# Mutating a nanobody against a kininogen-1 cystatin domain

The target was a cystatin kininogen-type domain of human kininogen-1.

Target sequence: CNDKDLFKAVDAALKKYNSQNQSNNQFVLYRITEATKTVGSDTFYSFKYEIKEGDCPVQSGKTWQDCEYKDAAKAATGECTATVGKRSSTKFSVATQTCQITPAE

Starting nanobody, numbered sequentially along the chain: QVQLQESGGGLVQPGGSLRLSCAASGFTSSFGTMSWVRQAPGEGREWVSAIRDFSDKTYYADSVKGRFTIARDNVKNTLYLLMDSLKSDDTAVYYCARSAHLDPYSMDFDIWGQGTQVTVSS

Computed backbone of the complex, before any changes:
Amino acid sequence: CNDKDLFKAVDAALKKYNSQNQSNNQFVLYRITEATKTVGSDTFYSFKYEIKEGDCPVQSGKTWQDCEYKDAAKAATGECTATVGKRSSTKFSVATQTCQITPAE
Amino acid sequence: QVQLQESGGGLVQPGGSLRLSCAASGFTSSFGTMSWVRQAPGEGREWVSAIRDFSDKTYYADSVKGRFTIARDNVKNTLYLLMDSLKSDDTAVYYCARSAHLDPYSMDFDIWGQGTQVTVSS
Repeated sequence: CNDKDLFKAVDAALKKYNSQNQSNNQFVLYRITEATKTVGSDTFYSFKYEIKEGDCPVQSGKTWQDCEYKDAAKAATGECTATVGKRSSTKFSVATQTCQITPAE
Repeated sequence: QVQLQESGGGLVQPGGSLRLSCAASGFTSSFGTMSWVRQAPGEGREWVSAIRDFSDKTYYADSVKGRFTIARDNVKNTLYLLMDSLKSDDTAVYYCARSAHLDPYSMDFDIWGQGTQVTVSS
């Protein structure tokens, strides 16, 4: 039971998505729906996760963990799949990520 | 299977205080939200307060802001609701509940406790 490493992997993926997305606001984690861990010479996490548009501008200096969700009627949503490699206890590197965004309107 | 058990309810006078506890047993690796929900006689369920996993953020209904405090002890696997300045309107069965998502305002819960009665009367 090592949910902390999965959370760190998801955090890395979402932070990378938010740094590169073209939305005005950061997206916030809603749910992790599927996750697998592959252990070899390196450890990888592959997972699906759901996100919702938050109330923090992407240039705010906040991380997604500090943001609230926008009003549900006005929030874009997304479904993402990612693979993240564990490089150390504190360093996680996003290998792949694909997100599909549904606009609010 | 995760089970939730509330305790700490009782009869109290207006202006009084109570601390509710919700003990969680069983194992979950899911990432989610713990919440308090109450139901007064003849009323629908009312969301009261929530706390996200892996976060120190706490959330409160306007009707209880400033009077109630939600807290979590991860060592004891216990959720608390500290209730101060109680009013007759606070009379209800209080439930703790868990969802597998991080929206603290949603009432889409996977697991419910059995509830504990809080009665505020003079």

Every structure and outcome described here was computed, and none was measured.

## Variant 1: asparagine in place of His101

With asparagine in place of His101 in CDR3, the nanobody ranked better than the starting design. Histidine had rested against the target's Tyr30, and asparagine kept that contact while adding a hydrogen bond to the same residue. Its compact amide probably offered better bonding geometry than the histidine ring. The mutation was carried forward.

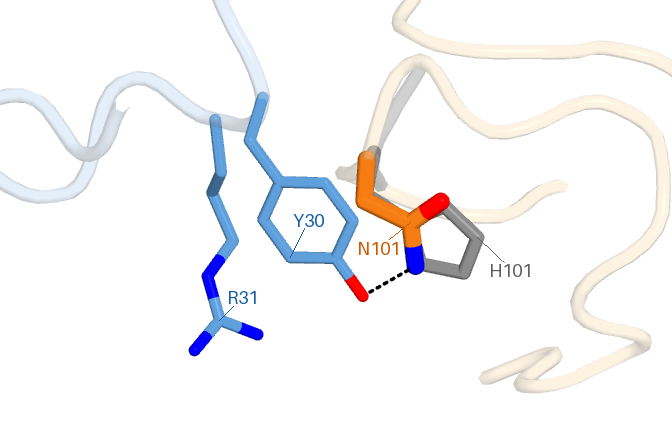
Asparagine (orange) in place of His101 (gray), with the target's Tyr30 and Arg31 in blue. Here and below, any dashes link polar atoms that lie close in one sampled model; the text goes by what most predictions agree on, which may be fewer bonds.

## Variant 2: leucine, lysine and serine at 53, 99 and 100

Leucine in place of Asp53 in CDR2, with lysine in place of Ser99 and serine in place of Ala100 in CDR3, ranked slightly better than the best design so far. Only Ser100 made steady contact, settling against the target's Arg31, which alanine had merely grazed. Elsewhere, the binder's Ser30 gained a backbone hydrogen bond to target Asp3, while CDR2 lost its bonds to the target backbone at Asp66 and Cys67. That trade may explain the small margin. All three mutations were kept, though none could be credited alone.

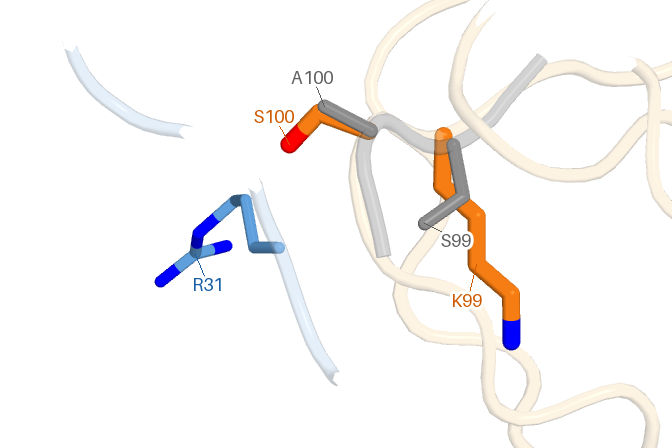
Serine in place of Ala100 and lysine in place of Ser99, with target Arg31.

## Variant 3: leucine in place of Arg52

Leucine in place of Arg52 in CDR2 left the ranking about unchanged and was not kept. Arginine by now only brushed the target's Gln65, Cys67, Glu68 and Tyr69, and leucine made no lasting contact. New CDR3 hydrogen bonds to target Tyr30 and Arg31 may have offset CDR1 contacts lost at target Asp3 and Phe7.

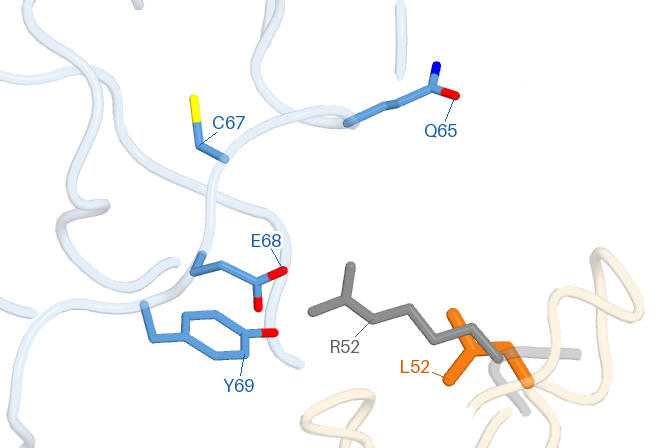
Leucine in place of Arg52, with target Gln65, Cys67, Glu68 and Tyr69.

## Variant 4: isoleucine at 30, 54 and 99

Isoleucine in place of each of Ser30, Phe54 and Lys99 ranked about the same. In CDR1, Ile30 gave up serine's side-chain hydrogen bond to target Asp3, kept the backbone one and leaned on target Phe7. In CDR2, Ile54 covered the target's Phe7 and Trp64 as phenylalanine had, suggesting that this patch did not require an aromatic partner. Position 99 still had no steady contact. The mutations were dropped.

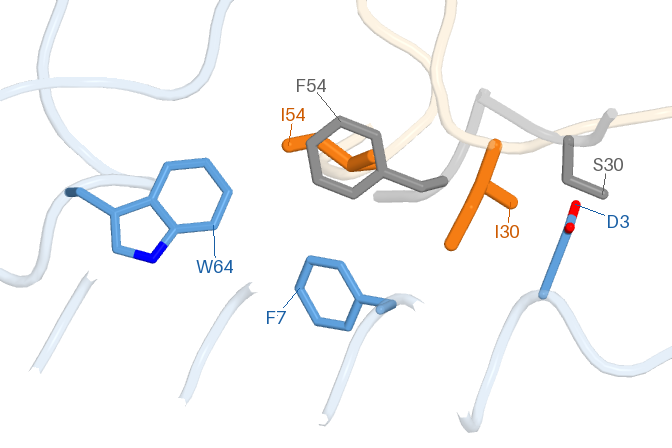
Isoleucine in place of Phe54 and Ser30, with target Asp3, Phe7 and Trp64.

## Variant 5: lysine in place of Ser30

Lysine in place of Ser30 ranked level with the best design so far and was set aside. The backbone hydrogen bond and packing with target Asp3 survived, but the side-chain hydrogen bond went, and no salt bridge formed despite the opposite charges. The serine hydroxyl therefore seemed dispensable.

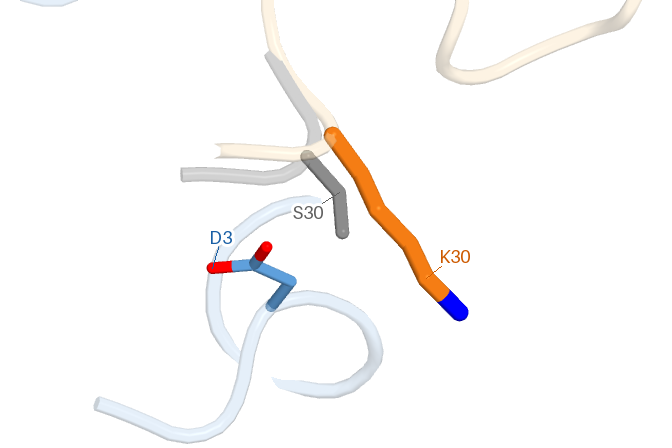
Lysine in place of Ser30, with target Asp3.

## Variant 6: serine, isoleucine and asparagine at 32, 54 and 55

Serine in place of Gly32, isoleucine in place of Phe54 and asparagine in place of Ser55 made little difference to the ranking. Ile54 held on to target Phe7 but lost Trp64. In CDR1, position 32 found no steady partner either way, and Asn55 only skimmed target Gln65. Extra CDR3 packing against target Tyr30 and Tyr69 may have compensated. None of the three was retained.

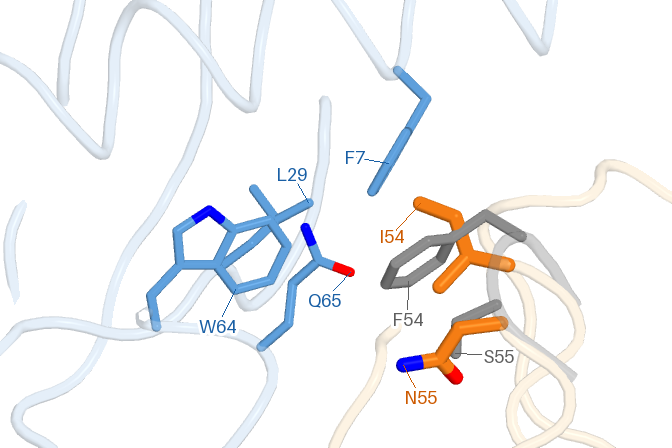
Isoleucine in place of Phe54 and asparagine in place of Ser55, with target Phe7, Leu29, Trp64 and Gln65.

## Variant 7: isoleucine and lysine at 30 and 52

Isoleucine in place of Ser30, paired with lysine in place of Arg52, ranked better, and both were carried forward. Ile30 kept the backbone hydrogen bond and packing with target Asp3. Lys52 lightly touched only target Glu68, a narrower reach than arginine's, and the binder's Asn101 gained packing against target Arg31. These modest shifts did not clearly explain the gain. Ile30 had brought no improvement with different partners in variant 4, and Lys52 was never tried alone.

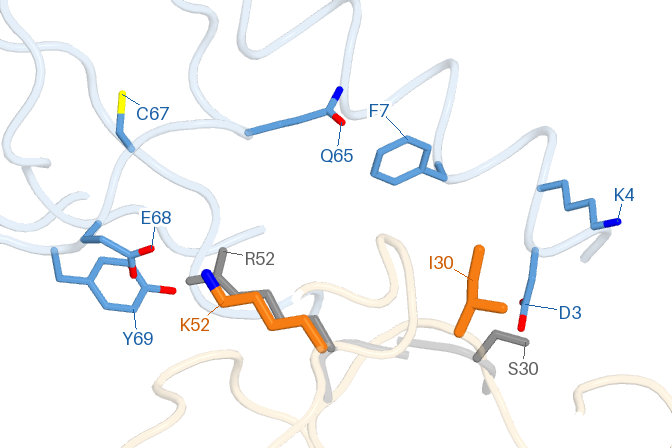
Isoleucine in place of Ser30 and lysine in place of Arg52, with target residues including Asp3, Phe7 and Glu68.

## Variant 8: alanine, aspartate and serine at 100, 101 and 103

Alanine in place of Ser100, aspartate in place of Asn101 and serine in place of Asp103 ranked far worse and were discarded. Asp101 still lay against the target's Tyr30 and Arg31 but lacked the hydrogen bond to Tyr30. Unlike asparagine, a charged aspartate side chain cannot donate a hydrogen bond, which may have mattered. Ala100 and Ser103 also loosened contact with target Arg31 and Tyr69, respectively, so the cause could have been shared.

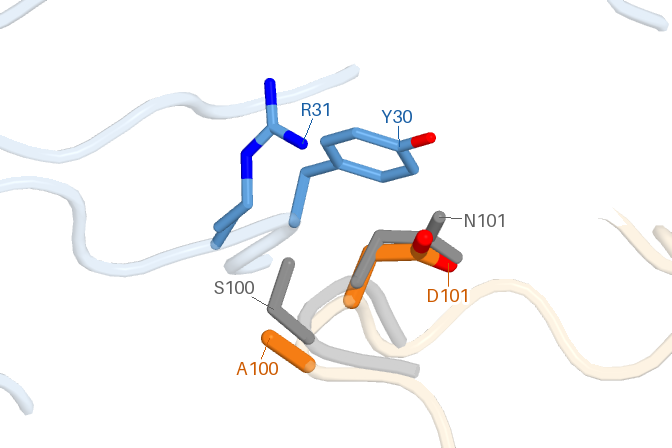
Aspartate in place of Asn101 and alanine in place of Ser100, with target Tyr30 and Arg31.

## Variant 9: tyrosine and isoleucine at 100 and 101

With tyrosine in place of Ser100 and isoleucine in place of Asn101, the design ranked far worse. Both positions lost their packing on target Arg31. Ile101 still touched target Tyr30, but its hydrocarbon side chain could not hydrogen bond, and Tyr100 was perhaps too bulky for the space serine had filled. Neither was kept.

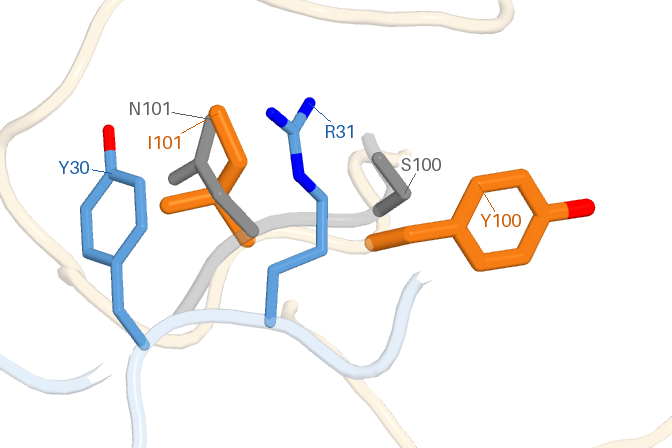
Isoleucine in place of Asn101 and tyrosine in place of Ser100, with target Tyr30 and Arg31.

## Variant 10: isoleucine, tyrosine and valine at 31, 54 and 104

Isoleucine in place of Phe31, tyrosine in place of Phe54 and valine in place of Pro104 ranked worse and went no further. In CDR1, Phe31 had spanned the target's Asp3, Leu6, Phe7 and Ile32, whereas the smaller isoleucine reached only the last two. Tyr54 traded target Trp64 for Gln65, and Val104 lost proline's faint contact with target Tyr69. Reduced hydrophobic coverage was a plausible cause, despite new CDR1 contacts with target Asn2.

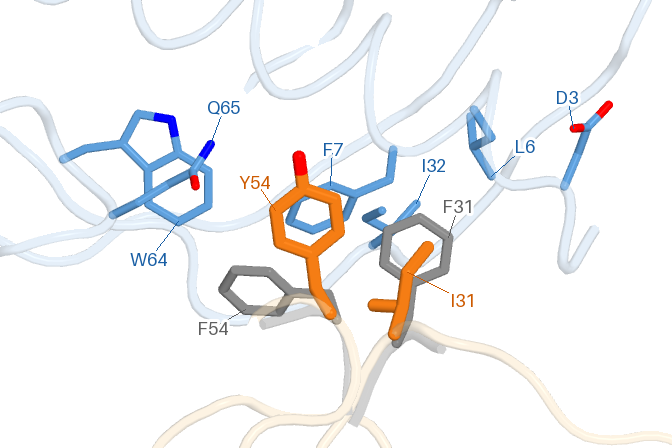
Isoleucine in place of Phe31 and tyrosine in place of Phe54, with target Asp3, Leu6, Phe7, Ile32, Trp64 and Gln65.

## Variant 11: isoleucine and asparagine at 54 and 55

Isoleucine in place of Phe54 and asparagine in place of Ser55 roughly tied with the best design so far, which stayed unchanged. Ile54 preserved the contacts with target Phe7 and Trp64, and Asn55 added only a glancing one with target Gln65. A nonpolar side chain again appeared sufficient at 54.

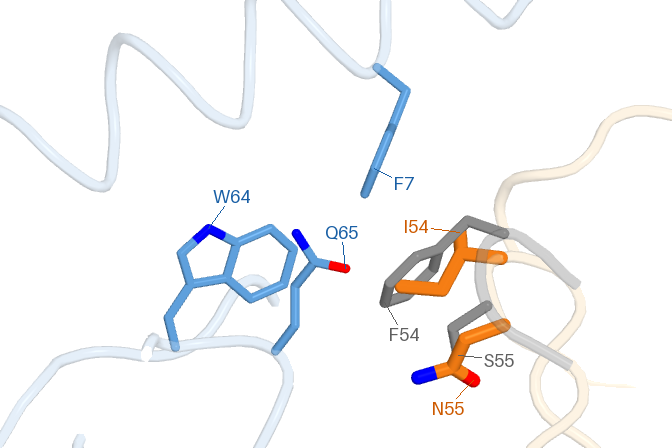
Isoleucine in place of Phe54 and asparagine in place of Ser55, with target Phe7, Trp64 and Gln65.

## Variant 12: tyrosine at 29 and 57, valine at 101

Tyrosine in place of both Ser29 and Lys57, plus valine in place of Asn101, ranked far worse and was rejected. The old side chains had supplied a polar link from each CDR: Ser29 and Asn101 hydrogen bonded to target Asp3 and Tyr30, and Lys57 formed a salt bridge with target Glu68. Removing all three was probably too much, but the variant could not be placed reliably on the target, so its contacts were unknown.

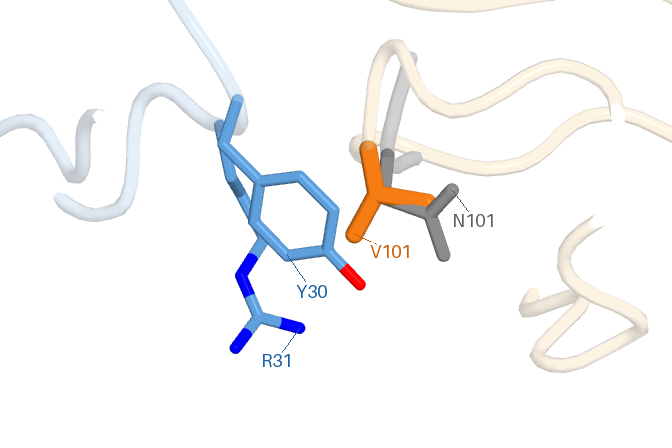
Valine in place of Asn101, with target Tyr30 and Arg31.

## Variant 13: serine and isoleucine at 101 and 102

Serine in place of Asn101 and isoleucine in place of Leu102 produced a design that ranked far worse. Ile102 reproduced leucine's packing on target Leu29 and Tyr30 and its backbone hydrogen bond. Ser101, although polar, lost the hydrogen bond to target Tyr30 and the contact with Arg31, possibly because it was too short. The binder's Tyr59 also let go of target Glu68. Both mutations were dropped.

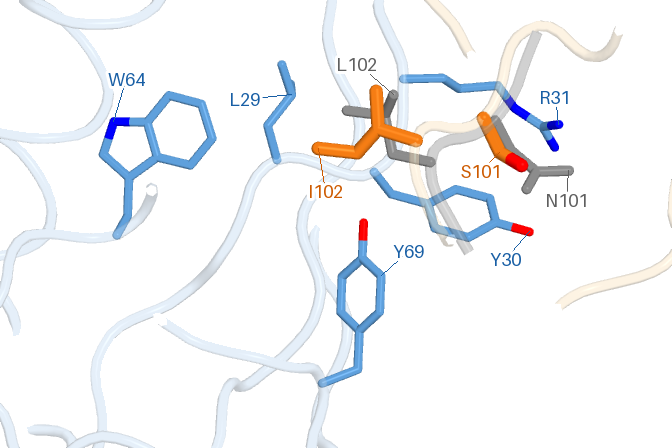
Isoleucine in place of Leu102 and serine in place of Asn101, with target Leu29, Tyr30, Arg31, Trp64 and Tyr69.

## Variant 14: serine, threonine and arginine at 30, 101 and 103

Serine in place of Ile30, threonine in place of Asn101 and arginine in place of Asp103 ranked far worse and were not adopted. No dependable model of the complex emerged. Serine had been tolerated at 30 earlier, so suspicion fell on CDR3, which lost the amide bonded to target Tyr30 and had a charge reversed beside target Tyr69.

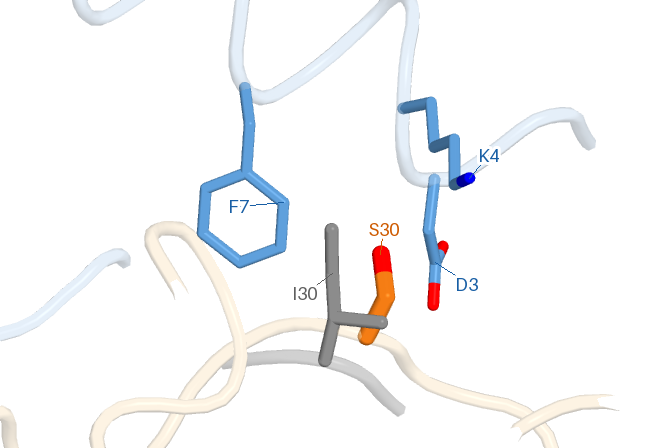
Serine in place of Ile30, with target Asp3, Lys4 and Phe7.

## Variant 15: tyrosine, lysine and isoleucine at 54, 59 and 108

The combination of tyrosine in place of Phe54, lysine in place of Tyr59 and isoleucine in place of Asp108 ranked far worse and was not kept. In CDR2, Tyr59 had both hydrogen bonded to and packed against target Glu68. Lys59 formed a salt bridge there instead, but the binder's Lys57 lost its own, as though the two lysines competed for one carboxylate. Tyr54 again lost target Trp64, and position 108 gave up a marginal contact with target Tyr30.

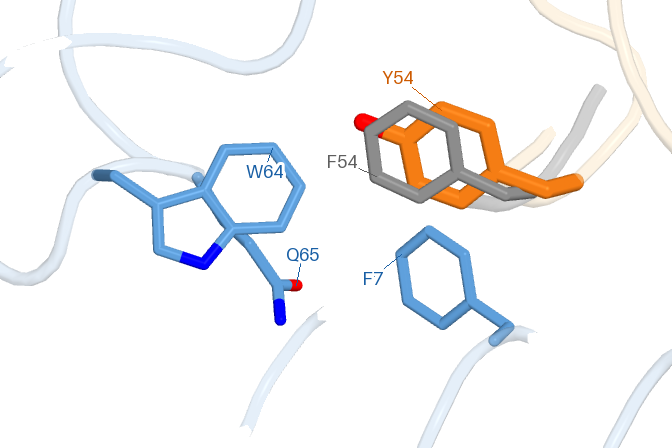
Tyrosine in place of Phe54, with target Phe7, Trp64 and Gln65.

## The best design and what the predictions favored

Variant 7 was the best overall and ranked far better than the start, with moderate confidence in its predicted interface. It carried Ile30, Lys52, Leu53, Lys99, Ser100 and Asn101.

Final sequence: QVQLQESGGGLVQPGGSLRLSCAASGFTSIFGTMSWVRQAPGEGREWVSAIKLFSDKTYYADSVKGRFTIARDNVKNTLYLLMDSLKSDDTAVYYCARKSNLDPYSMDFDIWGQGTQVTVSS

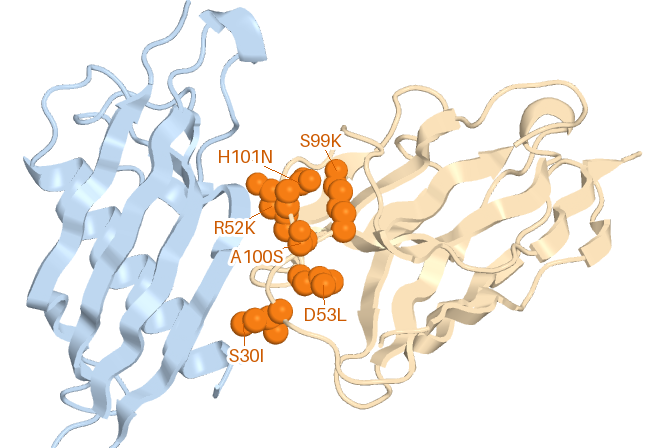
The final complex, with the target pale blue, the binder pale orange and side chains changed from the start as orange spheres.

The predictions most clearly favored asparagine at binder position 101, hydrogen bonded to Tyr30 on the target's strand. It improved the ranking by itself, and every variant that replaced it ranked far worse, although always alongside other mutations. Around it, the favored CDR3 had a small Ser100 against target Arg31, a hydrophobic Leu102 on target Leu29 with its backbone paired to Tyr30, and Asp103 against target Tyr69.

Over the target's helical residues Leu6, Phe7 and Trp64, the models favored nonpolar cover from the binder's Phe31 and from phenylalanine or isoleucine at 54. The target's acidic residues took polar partners: Asp3 bonded to binder Ser29 and to the backbone at 30, where several side chains were tolerated, and Glu68 paired with binder Lys57 and Tyr59.

The changes to avoid, all inferred from combined mutations, were replacing Asn101, shrinking Phe31, putting tyrosine at 54 and disturbing the lysine and tyrosine pair at target Glu68.